User: How can an antibody grip a site made largely of strands, where backbone hydrogen-bonding groups and hydrophobic side chains lie among charged ones? The target is sporulation protein YabP from Thermoanaerobacteraceae.

Target: MKEVERHTVILEERKRVVAEGVRQVDAFTDKEIRADTALGYLVLKGEGLNITDLNLDTGRLVVEGRFQALSYAEEKGTVRRGAGRGLLERLFR

Starting Fv: VH: EVQLVQSGAEVKKPGASVKVSCKASGFTSTLAVVHWVRQAPGQGLEWIGGILPSIGKPFYRRKFQGRVTMTADTSTSTVYMELSSLRSEDTAVYYCARPDLGSLEIFEYWGQGTLVTVSS VL: DVQVTQSPSSLSASVGDRVTITCRSSQSLRTYYGRNRLSWYLHKPGKAPQLLIYEASTRASGVPDRFSGSGSGTDFTLTISSLQPEDFATYYCQQDLFFSWTFGQGTKVEIK

Here is the predicted structure of the unmutated complex.
Amino acid sequence: MKEVERHTVILEERKRVVAEGVRQVDAFTDKEIRADTALGYLVLKGEGLNITDLNLDTGRLVVEGRFQALSYAEEKGTVRRGAGRGLLERLFR
Amino acid sequence: EVQLVQSGAEVKKPGASVKVSCKASGFTSTLAVVHWVRQAPGQGLEWIGGILPSIGKPFYRRKFQGRVTMTADTSTSTVYMELSSLRSEDTAVYYCARPDLGSLEIFEYWGQGTLVTVSS
Amino acid sequence: DVQVTQSPSSLSASVGDRVTITCRSSQSLRTYYGRNRLSWYLHKPGKAPQLLIYEASTRASGVPDRFSGSGSGTDFTLTISSLQPEDFATYYCQQDLFFSWTFGQGTKVEIK
């Protein structure tokens, strides 16, 4: 019997997010974390964000910091691998 | 210039351990995962695992669970991979690799490789 | 683990030839919003692997436009439109969905 992949997100005290069913983290900075999940492209925004736990078997992602927004992007976001500051520096050197 | 510089080649006997270092320089983000990939003679590329350097949290391919340890020293921008209980099939070139920004996904930058030879 | 399998395992071609390498995944690599989590790498003996293509079809920075990627879901293709002498190497596809970084077995491209 194949179980349906479960995705949950819990925000505690605006300081801690625990997400389950995360499939990959596309990008993370201290202000923004983007993750691909079973139910969409999760975007976490805030200040001082850091990934404090990652469980590869369950897809559990824990982020701590001062959260400002939690949303699901409707399409691929603009911030991606190779699209950040380092890529821009290589392109314009 | 951005680069990943690895420690030099090693020769080990079966049953020993090896610890390979990977020092990052020139990157604007220290949040990126550092991955380890190897290639045994006549074989393809094989992912071993990775580490989140900011918290020292490693994650390993199941095949290597129990034999591999990855650690990070953020003060020197260096990560380490230690493989224990070496066997002859562990003879390979070991690479570290990472994305450009904080990400777990693509291997845009690679170290030069470290040859580990396991022989009697 | 998600497995990816390349075809052919080797090929011989001449400078100027069009070369096509395929990669098939045991599971769909297409995400919820339709991105395909497949990359292509070039690897020469004595050198580190080099990223060519990510997300199935996006060329990495500095990669010549003779390299192109296509495909979706489980079937992907790398094409070299006009093979150059520096292009003989082993090529690997790689998937990164489900926190599983799996390489294909490689395709060796030899210049006649």
């Amino acid at each position: 019997m194949k179980e349906v992949e479960r995705h949950t997100v819990i925000l505690e005290e605006r300081k801690r997010v625990v997400a389950e069913g995360v499939r990959q983290v596309d990008a993370f900075t201290d202000k923004e974390i983007r993750a691909d999940t079973a139910l969409g492209y999760l975007v976490l925004k805030g200040e001082g964000l850091n990934i404090t736990d990652l469980n590869l078997d369950t897809g559990r992602l824990v982020v701590e910091g001062r959260f400002q927004a939690l949303s699901y992007a409707e399409e691929k976001g603009t911030v991606r691998r190779g699209a950040g500051r380092g890529l821009l520096e290589r392109l314009f050197r | 210039e951005v680069q990943l510089v690895q420690s030099g080649a090693e020769v080990k006997k079966p049953g020993a351990s090896v610890k390979v270092s990977c020092k990052a320089s020139g990157f604007t983000s220290t949040l990126a995962v550092v991955h380890w990939v190897r290639q045994a003679p006549g074989q393809g590329l094989e992912w071993i695992g990775g580490i989140l350097p900011s918290i020292g949290k490693p994650f390993y391919r199941r095949k290597f669970q129990g034999r591999v340890t990855m650690t990070a020293d953020t003060s020197t921008s260096t990560v380490y991979m230690e493989l224990s209980s070496l066997r002859s099939e562990d003879t390979a070139v070991y690479y570290c690799a990472r994305p450009d920004l904080g990400s777990l996904e693509i291997f845009e930058y690679w170290g030069q490789g470290t040859l580990v030879t396991v022989s009697s | 683990d998600v497995q990816v399998t390349q075809s052919p395992s080797s090929l011989s071609a001449s400078v100027g030839d069009r070369v096509t390498i395929t990669c098939r995944s045991s599971q769909s690599l297409r995400t919820y919003y339709g991105r395909n989590r497949l990359s292509w790498y070039l690897h020469k003996p004595g050198k580190a692997p080099q990223l060519l293509i990510y997300e199935a079809s996006t060329r990495a920075s500095g990669v010549p436009d003779r390299f192109s990627g296509s495909g979706s879901g489980t079937d992907f293709t790398l094409t070299i439109s006009s093979l150059q002498p520096e292009d003989f190497a082993t090529y690997y596809c790689q998937q990164d969905l489900f926190f599983s970084w799996t390489f294909g077995q490689g395709t060796k491209v030899e210049i006649k």

Model: It has to match all three chemistries at once. Every gain, loss or tie described here is a computed estimate, as are the structures. HC and LC mark the antibody's heavy and light chains, each numbered sequentially; unmarked residues are the target's.

User: What happens with HC Leu104Ile, LC Tyr33Asn and LC Phe99Tyr?

Model: HC Leu104 pairs backbones with Val25, LC Tyr33 lies against Tyr41 and nearby residues, and LC Phe99 bonds to Arg23 while contacting Val22, Leu54 and Leu56. The mutant ranks worse than the start. It has no reliable pose to explain why.

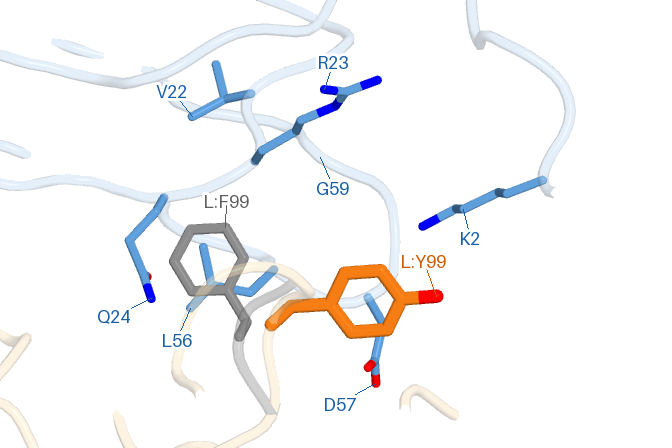
LC Phe99Tyr near Val22, Arg23 and Leu56, with the old side chain gray, the new orange and the target blue. Only one of the repeated predictions is pictured each time, with dashes for its possible hydrogen bonds; only those that persist from model to model count as bonds in the text.

User: And HC Phe59Leu, HC Tyr109Val, LC Tyr32Arg and LC Phe99Tyr?

Model: Both phenylalanines cover Leu54 and Leu56, LC Tyr32 meets Leu39 and Gly40, and HC Tyr109 has no lasting contact. This is a far poorer predicted binder, with uncertain placement. Disturbed hydrophobic packing may contribute.

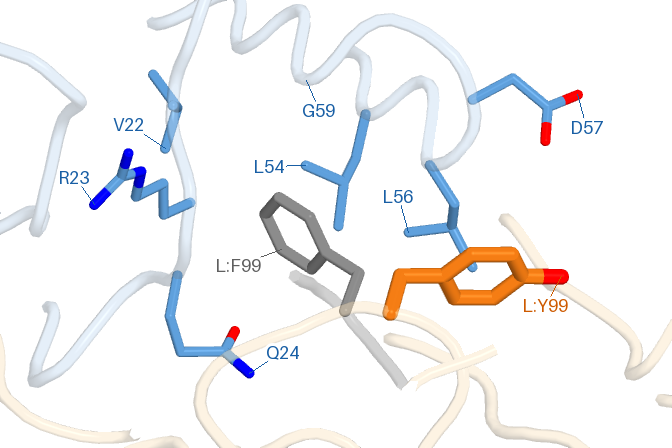
LC Phe99Tyr overlaid on the earlier pose, near Leu54 and Leu56.

User: What about LC Tyr33Asn alone?

Model: The tyrosine spans Gly40, Tyr41 and Ala73 through Glu75. Replacing it leaves the ranking about level. In a shifted pose, asparagine hydrogen-bonds to Tyr41, perhaps offsetting lost packing.

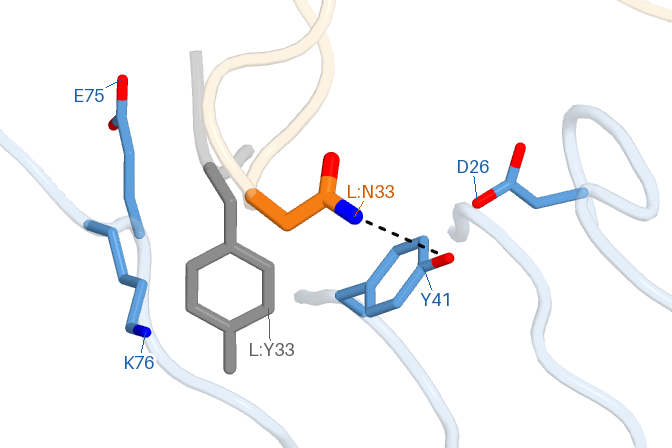
LC Tyr33Asn near Tyr41 and Glu75, with the old binder overlaid on the new pose.

User: And LC Phe98Ile?

Model: This CDR-L3 phenylalanine rests on Arg23 and pairs with its backbone. The mutant ranks about the same. Isoleucine keeps the packing but loses the bond as the pose moves, suggesting the ring is dispensable.

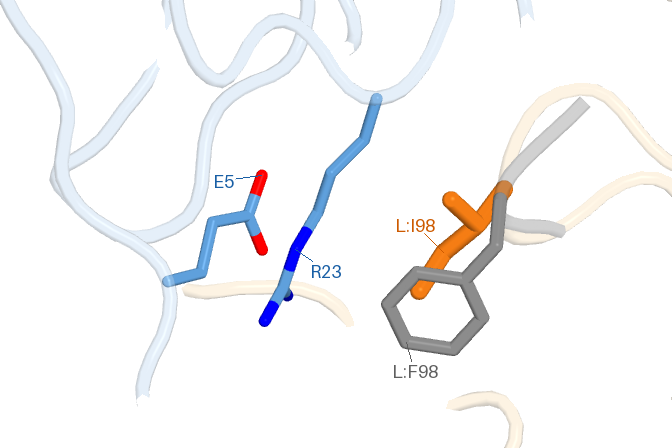
LC Phe98Ile beside Glu5 and Arg23.

User: How do HC Leu101Glu, HC Gly102Leu and LC Arg37Ile fare?

Model: HC Leu101 grazes Gly86, HC Gly102 pairs backbones with Phe28, and LC Arg37 forms salt bridges with Asp26 and Asp36. The combination ranks far worse. No dependable pose emerges, so crowding at the glycine and lost charge pairing are only possibilities.

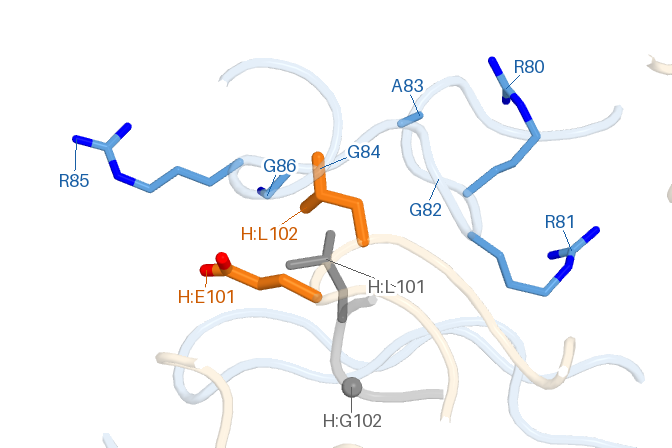
HC Gly102Leu and HC Leu101Glu overlaid on the earlier pose, near Arg80 through Gly86.

User: What of HC Tyr109Lys, LC Thr31His and LC Arg35Lys?

Model: HC Tyr109 lacks a steady partner, LC Thr31 touches Asp36, and LC Arg35 bridges to Asp26. The ranking hardly moves. Histidine still touches Asp36 and neither lysine engages, so that bridge seems expendable.

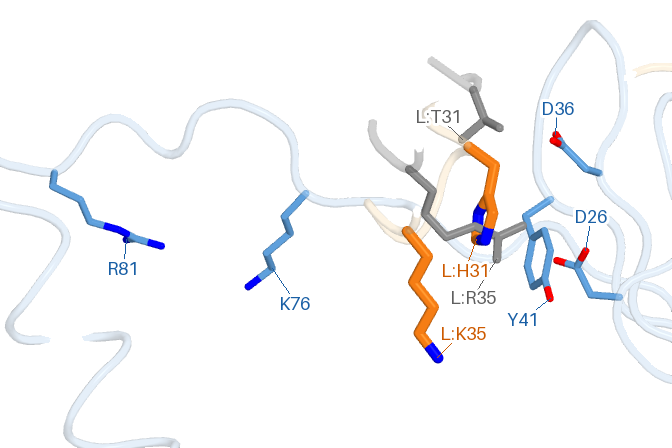
LC Arg35Lys and LC Thr31His near Asp26 and Asp36.

User: And LC Glu55Asp?

Model: This CDR-L2 glutamate only brushes Arg80. The result is roughly a tie, leaving the start as the current lead. Aspartate forms a salt bridge with Arg81, without evident benefit.

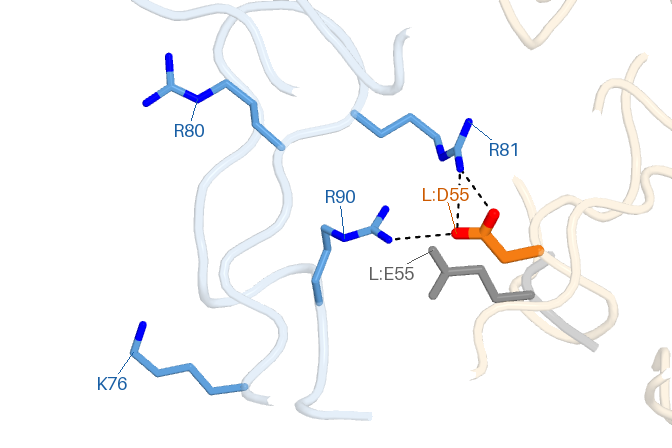
LC Glu55Asp near Arg80 and Arg81.

User: What about HC Leu31Phe, HC Leu101Phe, HC Gly102Val and LC Tyr32Arg?

Model: HC Leu31 contacts Phe28 and Thr29, HC Leu101 skims Gly86, HC Gly102 bonds to Phe28, and LC Tyr32 meets Leu39 and Gly40. This mutant is a much poorer predicted binder. Its pose is unresolved, and no single mutation can be blamed.

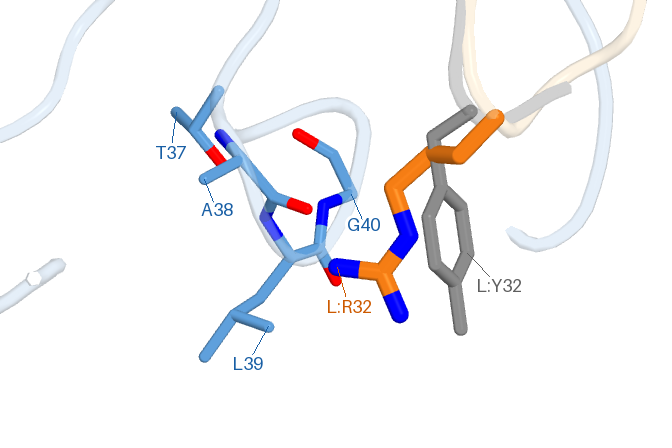
LC Tyr32Arg overlaid on the earlier pose, near Leu39 and Gly40.

User: And HC Leu104Phe, LC Tyr32Ser, LC Arg35Ser and LC Phe98Ala?

Model: In that order, the old residues contact Val25, Leu39 and Gly40, Asp26, and Arg23. The mutant ranks better and becomes the current lead, carrying all four forward. The pose shifts, and HC Phe104 keeps the Val25 backbone bond while reaching Ile51 and Leu54. The smaller LC side chains shed contacts, so fuller hydrophobic packing is a plausible cause, though it is not isolated.

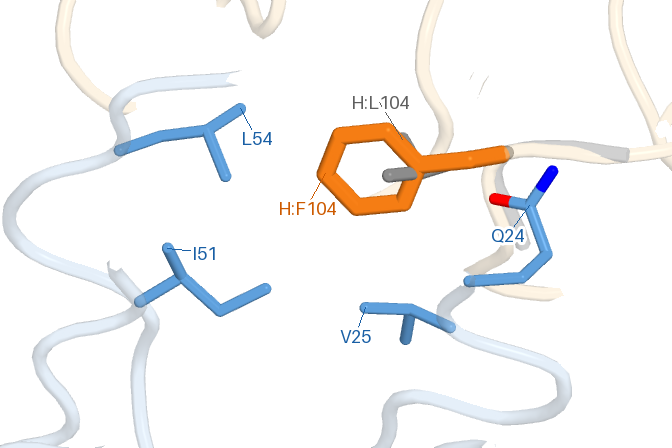
HC Leu104Phe among Val25, Ile51 and Leu54.

User: How about HC Leu101Phe, HC Gly102Glu, HC Ser103Asp and HC Ile106Leu?

Model: Within CDR-H3, the leucine now has no stable contact, the glycine bonds to Phe28, the serine touches Asp26, and the isoleucine meets Arg81. This ranks far below the current lead. No trustworthy pose results, but Asp26 might repel the added acids.

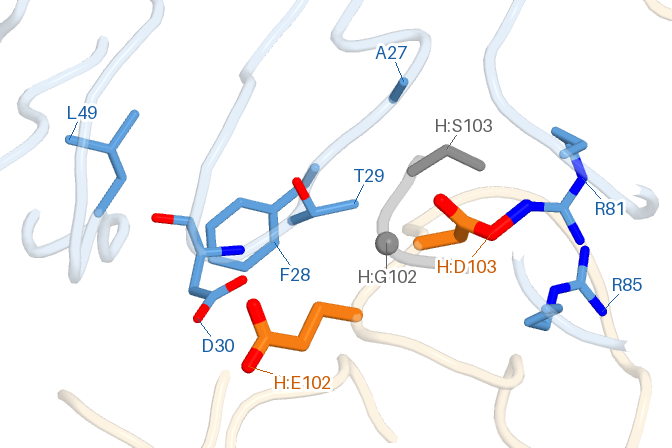
HC Ser103Asp and HC Gly102Glu near Ala27, Phe28 and Asp30.

User: And HC Gly102Glu with LC Tyr33Phe and LC Asp96Asn?

Model: HC Gly102 and LC Asp96 make backbone bonds to Phe28 and Gln24 respectively, while LC Tyr33 now hydrogen-bonds to Asp26. The mutant is a poorer predicted binder. Both backbone bonds survive, but phenylalanine lacks the hydroxyl for Asp26. That loss or the new glutamate could be responsible.

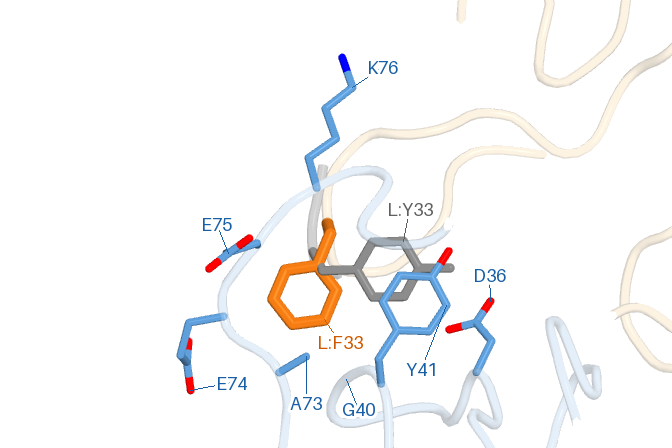
LC Tyr33Phe near Tyr41, Ala73 and Lys76.

User: What do HC Glu105Asp, LC Leu97Gln and LC Ala98Pro do?

Model: HC Glu105 lies along Gln24 through Asp26, LC Leu97 has no consistent partner, and LC Ala98 pairs backbones with Arg23. The mutant ranks better, so all three enter the current lead. Aspartate remains near the like-charged Asp26 but gains a salt bridge to Arg81, which may help. Glutamine brushes Arg23 and Asp36, and proline trades the backbone bond for packing.

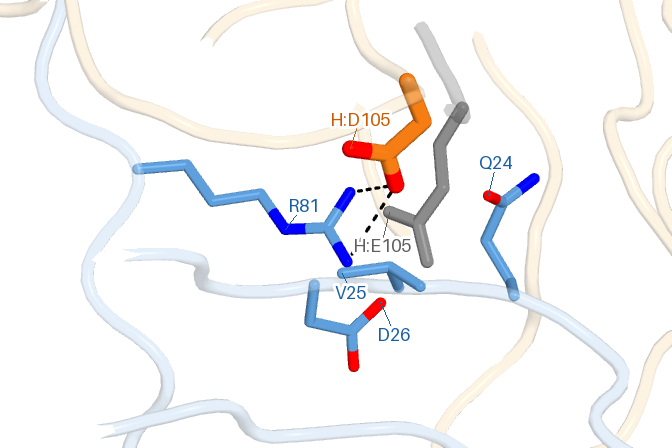
HC Glu105Asp near Gln24, Asp26 and Arg81.

User: And HC Leu31Phe alone?

Model: This CDR-H1 leucine sits against Phe28 and Thr29. The mutation gives a better predicted binder and joins the current lead. The ring also reaches Asp30, probably covering more surface, a benefit that the earlier combination may have masked.

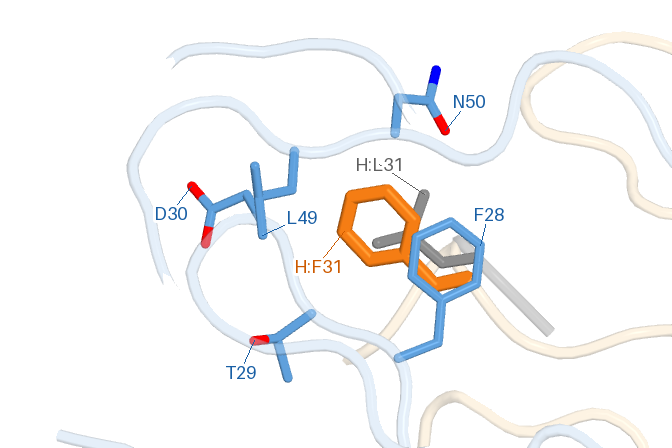
HC Leu31Phe beside Phe28, Thr29 and Asp30.

User: What about HC Ile55Phe, HC Tyr109Asn, LC Tyr33His and LC Gln97Trp?

Model: HC Ile55 contacts Thr52, HC Tyr109 grazes Arg85, LC Tyr33 bonds to Asp26, and LC Gln97 touches Arg23. Together the mutations rank far worse. Phenylalanine adds Asn50 and tryptophan adds Gln24, but histidine leaves Asp26. The pose also shifts, breaking the HC Phe104 bond to Val25 and the HC Lys57 bridge to Asp53, which likely outweighs the added packing.

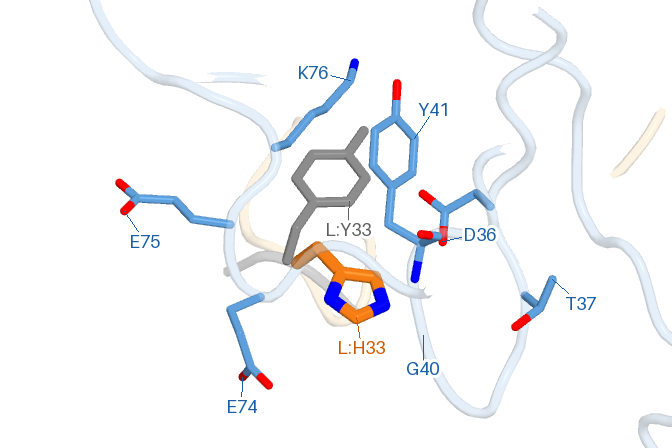
LC Tyr33His near Gly40 and Tyr41.

User: And HC Asp105Ile?

Model: The aspartate touches Gln24 and Asp26 and bridges to Arg81. Its replacement ranks worse. Isoleucine retains the packing but loses that bridge, and the altered pose separates HC Lys57 from Asp53. Charge pairing therefore appears useful here.

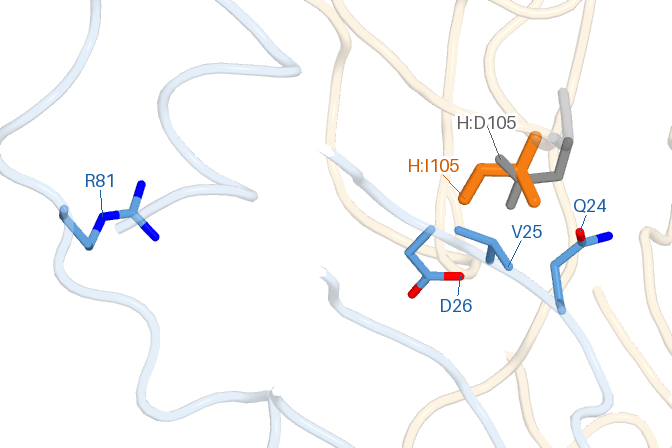
HC Asp105Ile near Gln24, Asp26 and Arg81.

User: Which design ranks best overall, and what does this target want?

Model: The best carries HC Leu31Phe, HC Leu104Phe, HC Glu105Asp, LC Tyr32Ser, LC Arg35Ser, LC Leu97Gln and LC Phe98Pro. It ranks far better than the start, with a moderately confident predicted interface.

Final Fv: VH: EVQLVQSGAEVKKPGASVKVSCKASGFTSTFAVVHWVRQAPGQGLEWIGGILPSIGKPFYRRKFQGRVTMTADTSTSTVYMELSSLRSEDTAVYYCARPDLGSFDIFEYWGQGTLVTVSS VL: DVQVTQSPSSLSASVGDRVTITCRSSQSLRTSYGSNRLSWYLHKPGKAPQLLIYEASTRASGVPDRFSGSGSGTDFTLTISSLQPEDFATYYCQQDQPFSWTFGQGTKVEIK

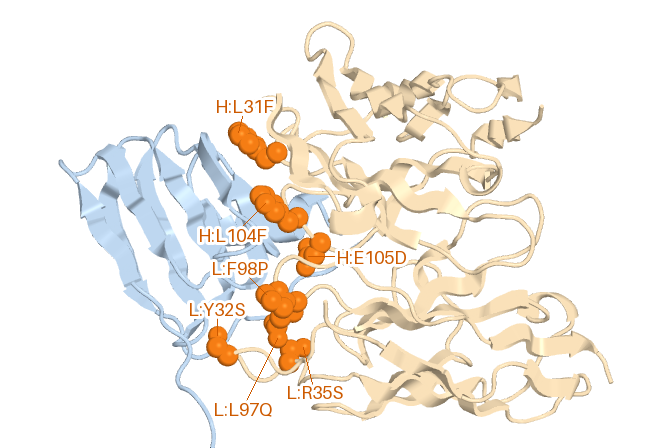
The final complex, with the target pale blue, the binder pale orange and side chains differing from the start as orange spheres.

The predictions favor backbone pairing from HC Gly102, HC Phe104 and LC Phe99 to Phe28, Val25 and Arg23. Around it, they favor aromatic packing: HC Phe104, HC Phe59 and LC Phe99 over the patch of Ile51, Leu54 and Leu56, and HC Phe31 against Phe28. The preferred design also matches charges, with HC Asp105 facing Arg81, HC Lys57 facing Asp53 and LC Arg37 facing Asp26.

LC positions 35 and 98 tolerate change. The predictions disfavor isoleucine at HC 105 and, on evidence from combined mutations only, any of the tried replacements for HC Gly102, extra acids at HC 101 to 103, and tyrosine at LC 99.